Side-chain replacements in a minibinder directed at an Oligoflexus I36 protein

The binder covered a patch of strands and adjoining loops on a peptidase inhibitor family I36 protein from Oligoflexus. This surface held several aromatic and leucine side chains, along with polar and charged residues.

Target sequence (possibly a single domain of the protein): MKRFFLLIFLAQPALSAECLYYKEPNRGGTVLEQKANQNADYNLASGWGDQVSSVWVKDGYYAVLFEHPGFRGSNTVYVYGSGLSFAKNVWQRTGGSTVNGGTSFNLDRFGLDNLISATLCLKE

Starting binder, 84 residues: QNMAGLVSREQRAELKSLLFIIANPDLSLEEAREIAAEIREAVPGMPAVDRYADELASLYRTGRNSRANVRAVVARMKKKFLGE

Structure prediction before any mutation:
Amino acid sequence: MKRFFLLIFLAQPALSAECLYYKEPNRGGTVLEQKANQNADYNLASGWGDQVSSVWVKDGYYAVLFEHPGFRGSNTVYVYGSGLSFAKNVWQRTGGSTVNGGTSFNLDRFGLDNLISATLCLKE
Amino acid sequence: QNMAGLVSREQRAELKSLLFIIANPDLSLEEAREIAAEIREAVPGMPAVDRYADELASLYRTGRNSRANVRAVVARMKKKFLGE
């Protein structure tokens, strides 16, 4: 008699959005999904303003991180799924971590930990 | 004529994000004026960009800022400066 090997798969939630926002560094804590090229969520949803500590961006996409609601201020950071980032007039290679076909960024490296209130997610 | 080759990767990302924002139907007049000013700064020293930014600001100033009118200007800018 052949024994059936019972393989128990724990279904993991599939995150399909191109930009993911996390309340803790290193993609920790609860997550907010933003699909690219949509008008929603450029003012962060209720309970997410000034709460984001890390961002993951899919390769081929970029996120735009605003300190204030309504797309205000010169303190805007662009983060790419390829691992590039810039603030206005300065390109940087950040200490982002390439993972799952994109790049994760801790916002404290931009001085934005728990400070962003609006985001865009756009295809390159 | 297509000017996308004159726009750097950084300028492309800034211009594309600003065009996405100004196409938002919920912008106030003050917000739209600020975005139009940022469009000029995204590609400094390019008079063609300045003329389109002025056109966008004028739509809001004169109350001609229908969604269709704004998006028509945005579409022309995408084609001319982003190769879209």
């Amino acid at each position: 008699m052949k024994r059936f090997f019972l393989l128990i798969f724990l279904a993991q939630p599939a995150l399909s959005a191109e930009c993911l926002y996390y309340k803790e560094p290193n993609r920790g804590g609860t997550v907010l999904e933003q699909k690219a090229n949509q008008n929603a969520d450029y003012n962060l949803a209720s309970g997410w303003g000034d709460q984001v500590s890390s961002v993951w961006v899919k390769d081929g996409y970029y996120a735009v991180l605003f300190e204030h609601p309504g797309f205000r201020g010169s303190n805007t950071v662009y983060v790419y799924g390829s691992g590039l980032s810039f603030a206005k007039n300065v390109w940087q290679r950040t200490g982002g971590s390439t993972v799952n076909g994109g790049t994760s960024f801790n916002l404290d490296r931009f001085g934005l930990d728990n400070l962003i209130s609006a985001t865009l997610c756009l295809k390159e | 004529q297509n000017m996308a080759g004159l726009v750097s990767r950084e300028q492309r990302a800034e211009l594309k994000s600003l065009l996405f924002i100004i196409a938002n139907p919920d912008l106030s007049l003050e917000e739209a004026r600020e975005i139009a000013a940022e469009i000029r700064e995204a590609v400094p020293g390019m008079p063609a960009v300045d003329r389109y930014a002025d056109e966008l600001a004028s739509l809001y100033r004169t109350g001609r800022n229908s969604r269709a009118n704004v998006r028509a200007v945005v579409a022309r800018m995408k084609k001319k400066f982003l190769g879209e």

All structures and effects described here were computed rather than measured. In the starting model, helix 1 of the binder lay across target residues including Y62, Y78, F86, L120 and L122, while helix 2 reached target F71. Each variant was made from, and compared with, the best design at that point, called the parent. Replacements always refer to the binder.

(1) Next to the parent, the A13→E/S17→G variant was predicted to bind the target far worse. In helix 1, A13 had rested against target Y62, Y78 and F86, with its backbone hydrogen-bonded to Y62, and S17 had hydrogen-bonded to target Y78. The variant could not be placed reliably. A charge among the rings or a helix loosened by glycine might have been responsible, but the two were not separated.

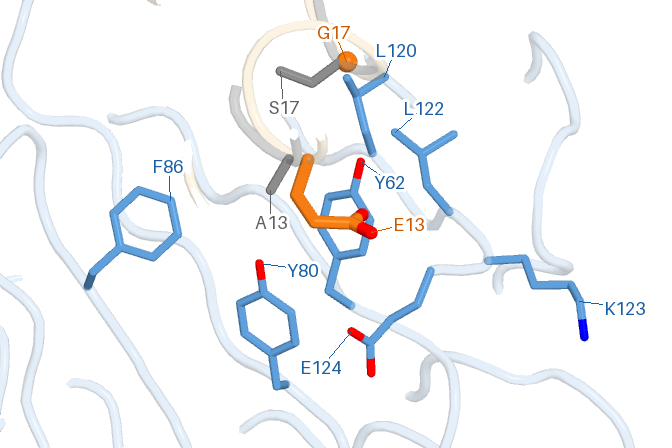
A13→E/S17→G laid onto the parent's pose near target Y62, F86 and L122, with old side chains in gray, new ones in orange and target residues in blue. These views use one predicted model apiece and draw its polar contacts as dashes; some don't hold up in repeat predictions, and the text doesn't count them.

(2) With A13→Q, predicted affinity fell far below that of the parent. No dependable pose remained in place of alanine's contacts with target Y62, Y78 and F86. Glutamine is uncharged, so the result suggested that a long polar side chain was enough to disrupt this tight aromatic site.

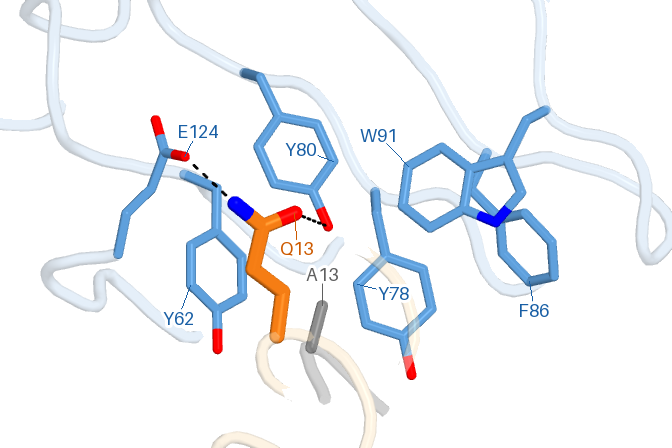
A13→Q with target Y62, Y78, Y80 and F86.

(3) The computed effect of E14→D was to weaken binding greatly. E14, in helix 1, had lain against target Y78 and F86, whereas the aspartate variant had no well-defined position on the target. Aspartate keeps the charge but lacks one methylene, so it probably offered the rings less hydrocarbon; it is also a poorer helix former.

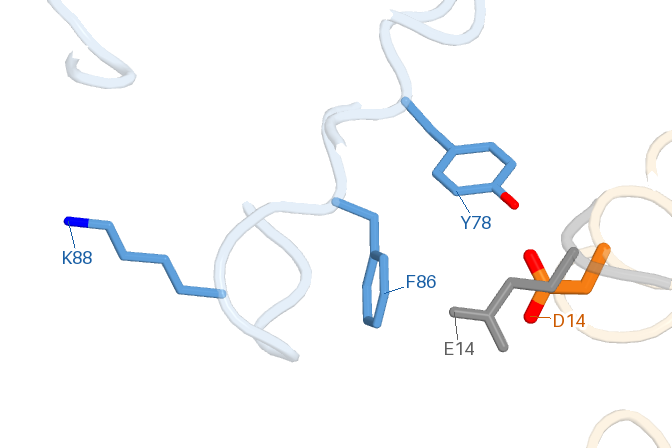
E14→D with target Y78, F86 and K88.

(4) Carrying E10→I, the binder was expected to hold the target about as strongly as before. Both side chains at this helix 1 position leaned on target F86 and W91, suggesting that glutamate's hydrocarbon stem already served the purpose. A salt bridge also appeared between binder E34 and target R72, without net benefit. E10 was kept.

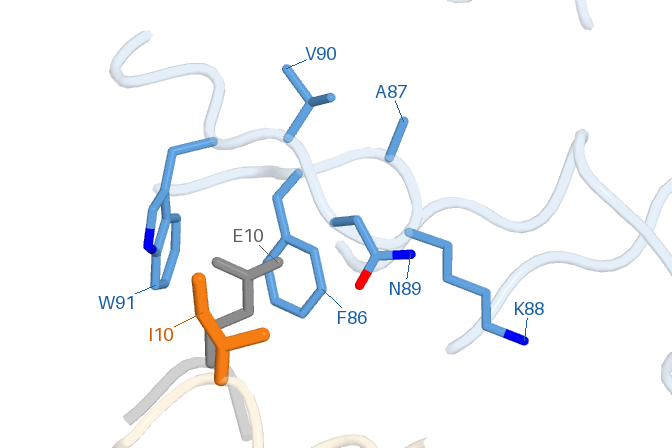
E10→I with target F86, K88 and W91.

(5) When I35→V was modeled, the stability of the complex was essentially unaffected. The smaller side chain still met target F71 from helix 2, although binder I21 lost its contact with target F66. Isoleucine's extra carbon seemed to contribute little, and the parent was unchanged.

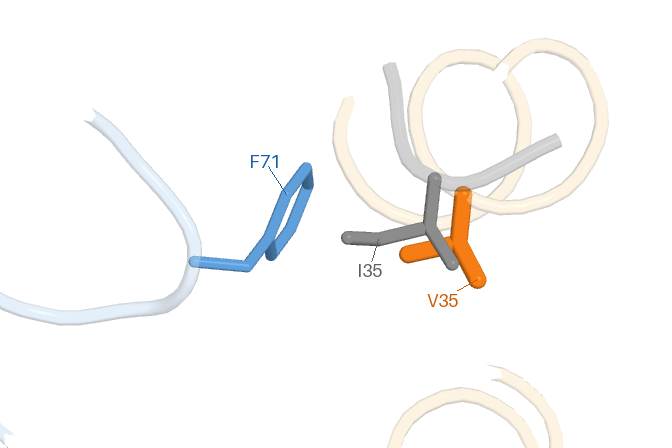
I35→V with target F71.

(6) The I35→Y variant was predicted to bind about as well as the parent. Tyrosine traded packing against target F71 for a hydrogen bond to the backbone of target G70. Binder S17 switched its hydrogen bond from target Y78 to Y62, binder E34 paired with target R72, and binder I21 left target F66. These shifts apparently balanced, and I35 stayed.

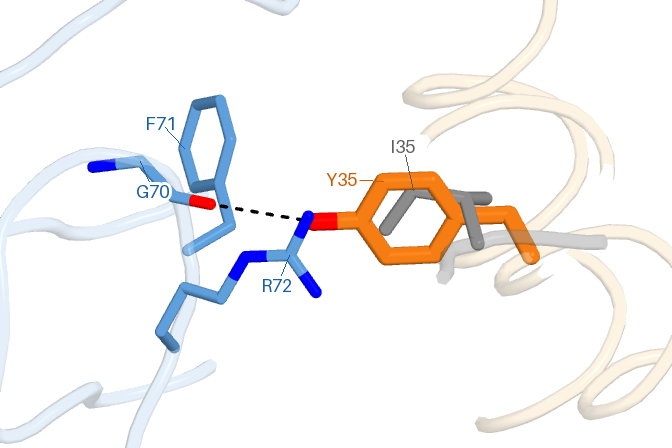
I35→Y with target G70, F71 and R72.

(7) For K16→I/N24→V, computed affinity was diminished relative to the parent. Both positions lay in helix 1, where K16 had hydrogen-bonded to the backbone of target K123 and N24 had only grazed target Y42. The variant's pose was uncertain. Two new β-branched residues might have strained the helix, but neither could be blamed individually.

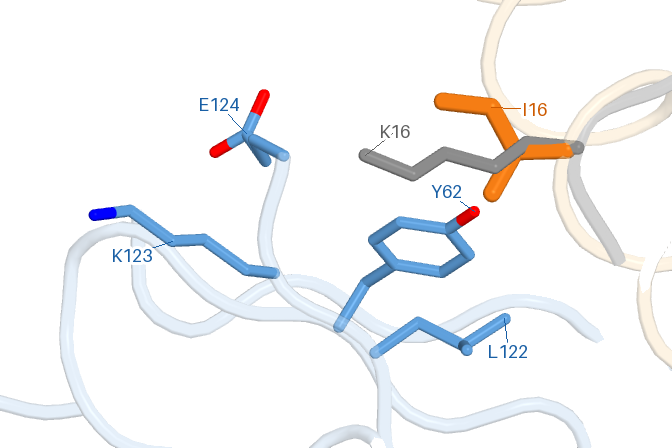
K16→I with target Y62, L122, K123 and E124.

(8) In the model, S17→I/D26→L weakened binding severely and left no trustworthy pose. S17 had hydrogen-bonded to target Y78, while D26, in a loop, had made no consistent contact. Crowding by isoleucine at the interface was a plausible cause, although an effect of the loop replacement was not excluded.

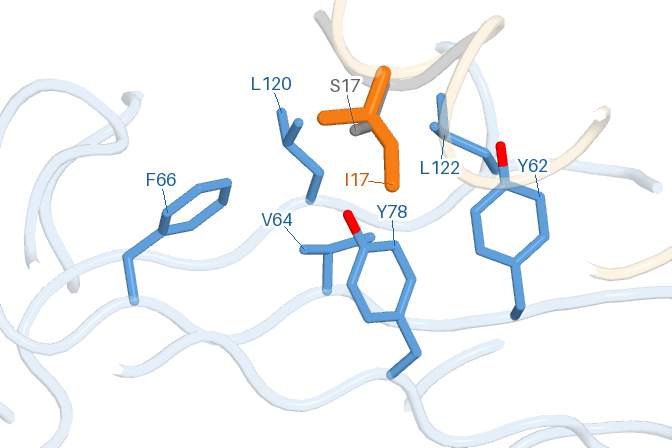
S17→I with target Y62, V64, Y78, L120 and L122.

(9) With K16→M, the binder was expected to bind roughly as strongly as the parent. Methionine gave up the hydrogen bond to the backbone of target K123 and merely brushed target Y62 and L122. That bond therefore looked dispensable, and its loss alone was unlikely to explain variant 7. K16 was retained.

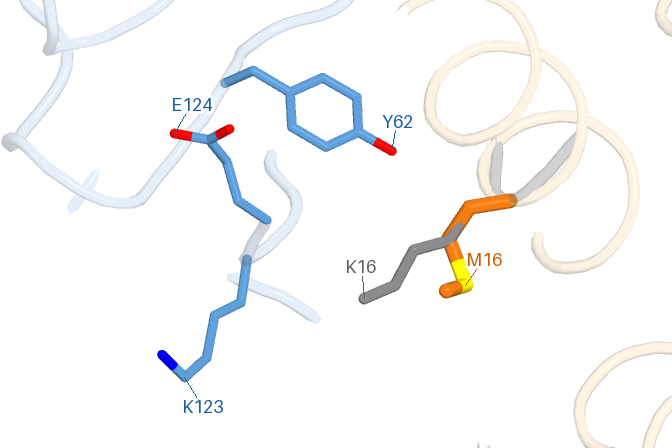
K16→M with target Y62, K123 and E124.

(10) When E34→R was modeled, the complex was stabilized. E34, in helix 2, had lacked a lasting contact in the parent. Arginine hydrogen-bonded to the backbone of target G70, despite lying near the like charge of target R72. Binder K16 also gained a hydrogen bond to the backbone of target E124, while binder I21 lost target F66. A long hydrogen-bond donor may have suited the exposed backbone of this target loop. The variant became the parent.

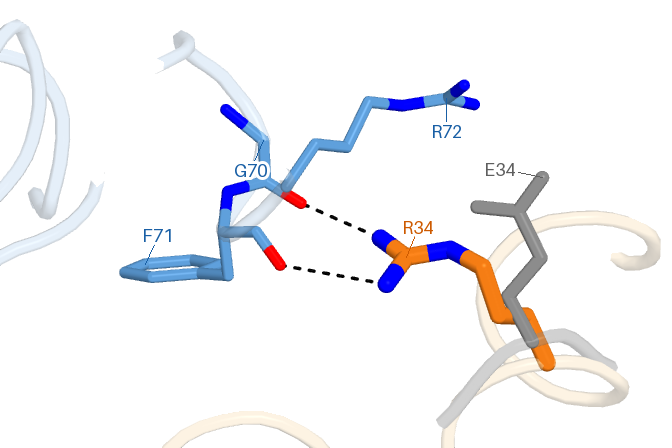
E34→R with target G70, F71 and R72.

(11) Compared with the new parent, the A13→V variant was predicted to bind far worse. Alanine's fit against target Y62, Y78 and F86 gave way to a complex with no reliable arrangement. Since hydrophobic valine fared as poorly as polar glutamine, bulk was the likeliest problem at this position.

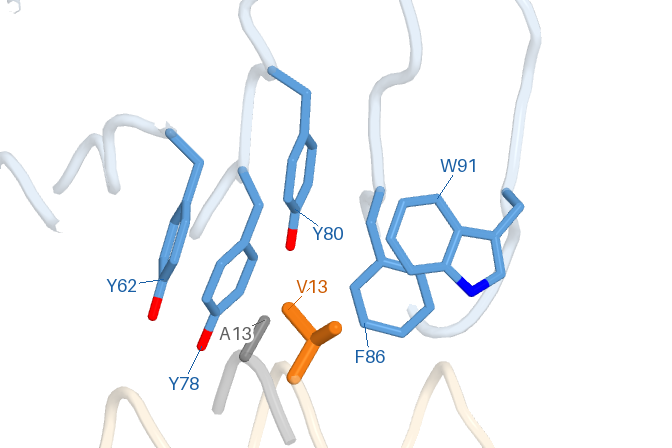
A13→V with target Y62, Y78, Y80 and F86.

(12) For E14→M/P25→T, predicted affinity improved greatly over the parent. E14 had by then been only in light contact with target Y78, whereas methionine packed against both Y78 and F86, as might be expected of a long, flexible, nonpolar side chain. In the binder's loop, P25 had made no persistent contact, but threonine reached target Y42. Either replacement or both could have produced the gain, and both were carried forward.

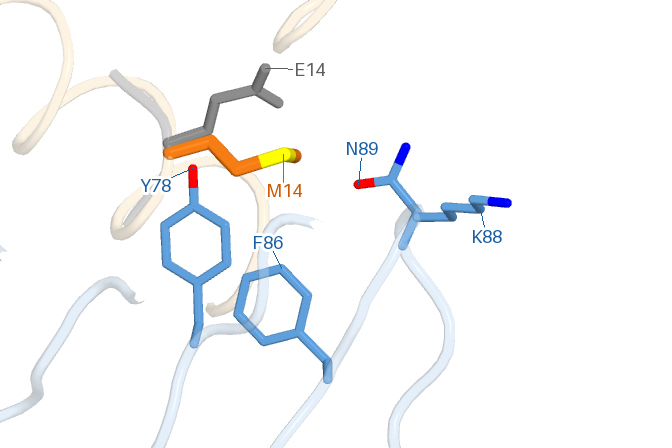
E14→M with target Y78, F86 and K88.

(13) S17→A left computed binding much as it was. In this parent, serine no longer hydrogen-bonded to the target and only skimmed its Y62, V64, Y78, L120 and L122; alanine did the same. The hydroxyl thus appeared unnecessary in this setting. S17 remained.

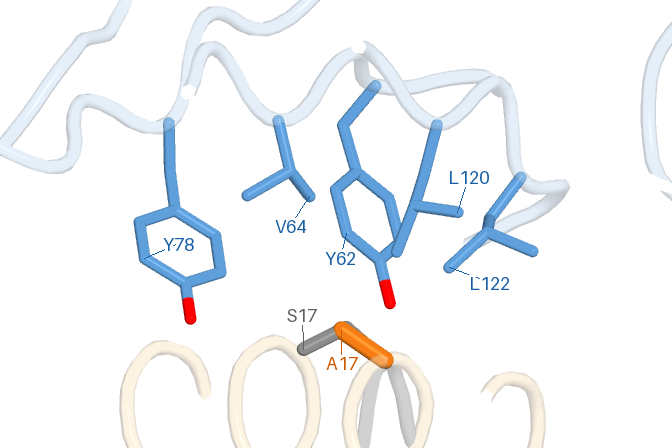
S17→A with target Y62, V64, Y78, L120 and L122.

(14) Given A13→G, the binder was predicted to bind the target more strongly. Glycine kept the backbone hydrogen bond to target Y62 but lost alanine's packing against Y62, Y78 and F86. Binder R9 moved from target Y80 to L84, and binder K16 lost its bond to the backbone of target E124. The contacts alone did not explain the gain, but together with the glutamine and valine results it suggested that less bulk let the helix settle more comfortably on the rings. This variant became the parent.

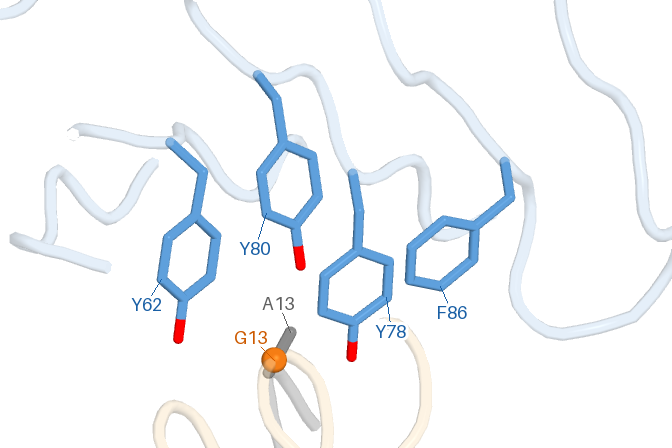
A13→G with target Y62, Y78, Y80 and F86.

(15) Modeling R9→L left the complex about as stable as before. From helix 1, arginine had hydrogen-bonded to target S82, touched L84 and formed a salt bridge with E124. Leucine kept only the L84 contact, while binder M14 gained target K88 and binder K16 regained the backbone of target E124. These gains may have offset the losses, or the polar contacts may have been worth little. R9 was kept.

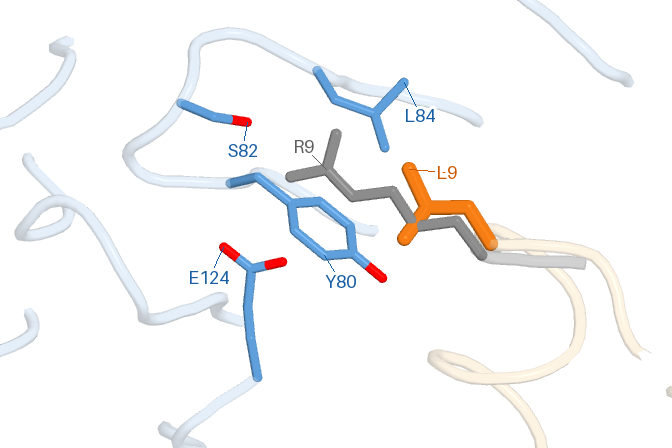
R9→L with target Y80, S82, L84 and E124.

(16) The K16→Y variant and the parent were predicted to bind about equally well. The hydrogen bond to the backbone of target K123 was exchanged for one to target N37, together with packing on L122. Like methionine earlier, tyrosine indicated that this position did not require a positive charge. It was not adopted.

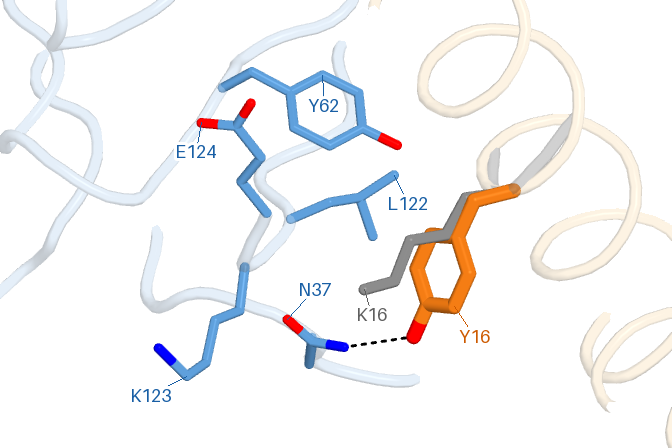
K16→Y with target N37, L122 and K123.

(17) With I21→V/R34→A, predicted affinity was approximately retained. In helix 1, valine preserved isoleucine's contacts with target F71 and L120 and added Y42. Alanine lost arginine's hydrogen bonds to the backbone of target G70 and F71 and scarcely reached R72. Binder S17, L18 and I35 all gained contact with target F71, which may have compensated. Alternatively, part of the benefit in variant 10 may have come from removing glutamate. The parent was unchanged.

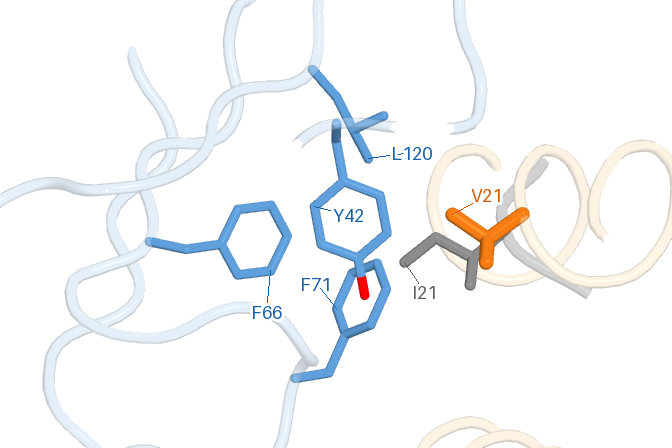
I21→V with target Y42, F66, F71 and L120.

(18) F20→Y made no appreciable difference to computed binding. The ring, in helix 1, still lay against target N37, L120 and L122, and tyrosine added a hydrogen bond to the backbone of target N39. That bond may only have repaid the cost of removing water from the hydroxyl. F20 was retained.

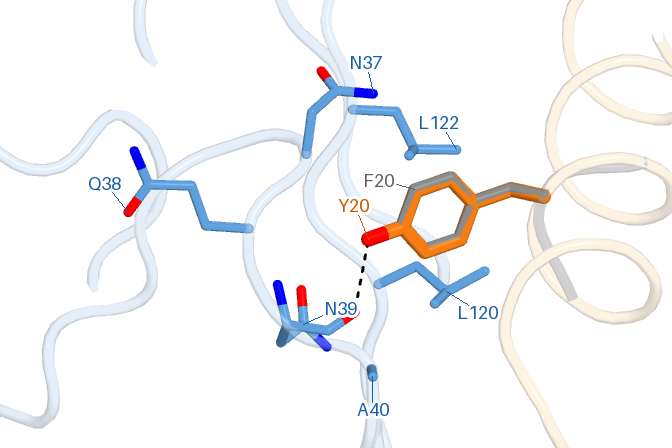
F20→Y with target N37, N39, L120 and L122.

The best design overall was variant 14, which carried A13→G/E14→M/P25→T/E34→R. It was predicted to bind far better than the starting binder, and its interface was modeled with confidence.

Final binder: QNMAGLVSREQRGMLKSLLFIIANTDLSLEEARRIAAEIREAVPGMPAVDRYADELASLYRTGRNSRANVRAVVARMKKKFLGE

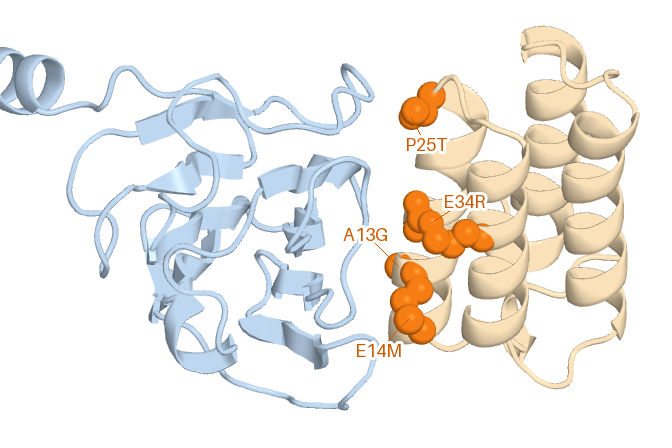
The whole final complex, with the target in pale blue, the binder in pale orange and side chains that differ from the start as orange spheres.

On this target, the predictions favored a helix lying close against the aromatic surface. Binder position 13 was best as glycine, with its backbone bonded to target Y62; alanine was tolerated, but valine and glutamine were strongly disfavored. Position 14 suited a long side chain over target Y78 and F86, and aspartate was one to avoid. Methionine there was favored together with T25, although the latter's contact with target Y42 was not evident in the final model. Position 17 accepted serine or alanine, while glycine and isoleucine appeared only in poorly performing double replacements, as did the β-branched pair at 16 and 24.

The remaining packing came from a glutamate or isoleucine at binder position 10 against target F86 and W91, an aromatic ring at 20 against target L120 and L122, and an aliphatic side chain at 21 against target F71 and L120. At 34, the models preferred arginine to glutamate beside the backbone of target G70 and F71, though alanine sufficed in combination with V21. Binder E38 formed a salt bridge with target K88 in the final model but was never varied. Positions 9, 16 and 35 accepted quite different side chains with little predicted effect, and an added hydrogen bond or salt bridge did not by itself ensure stronger computed binding.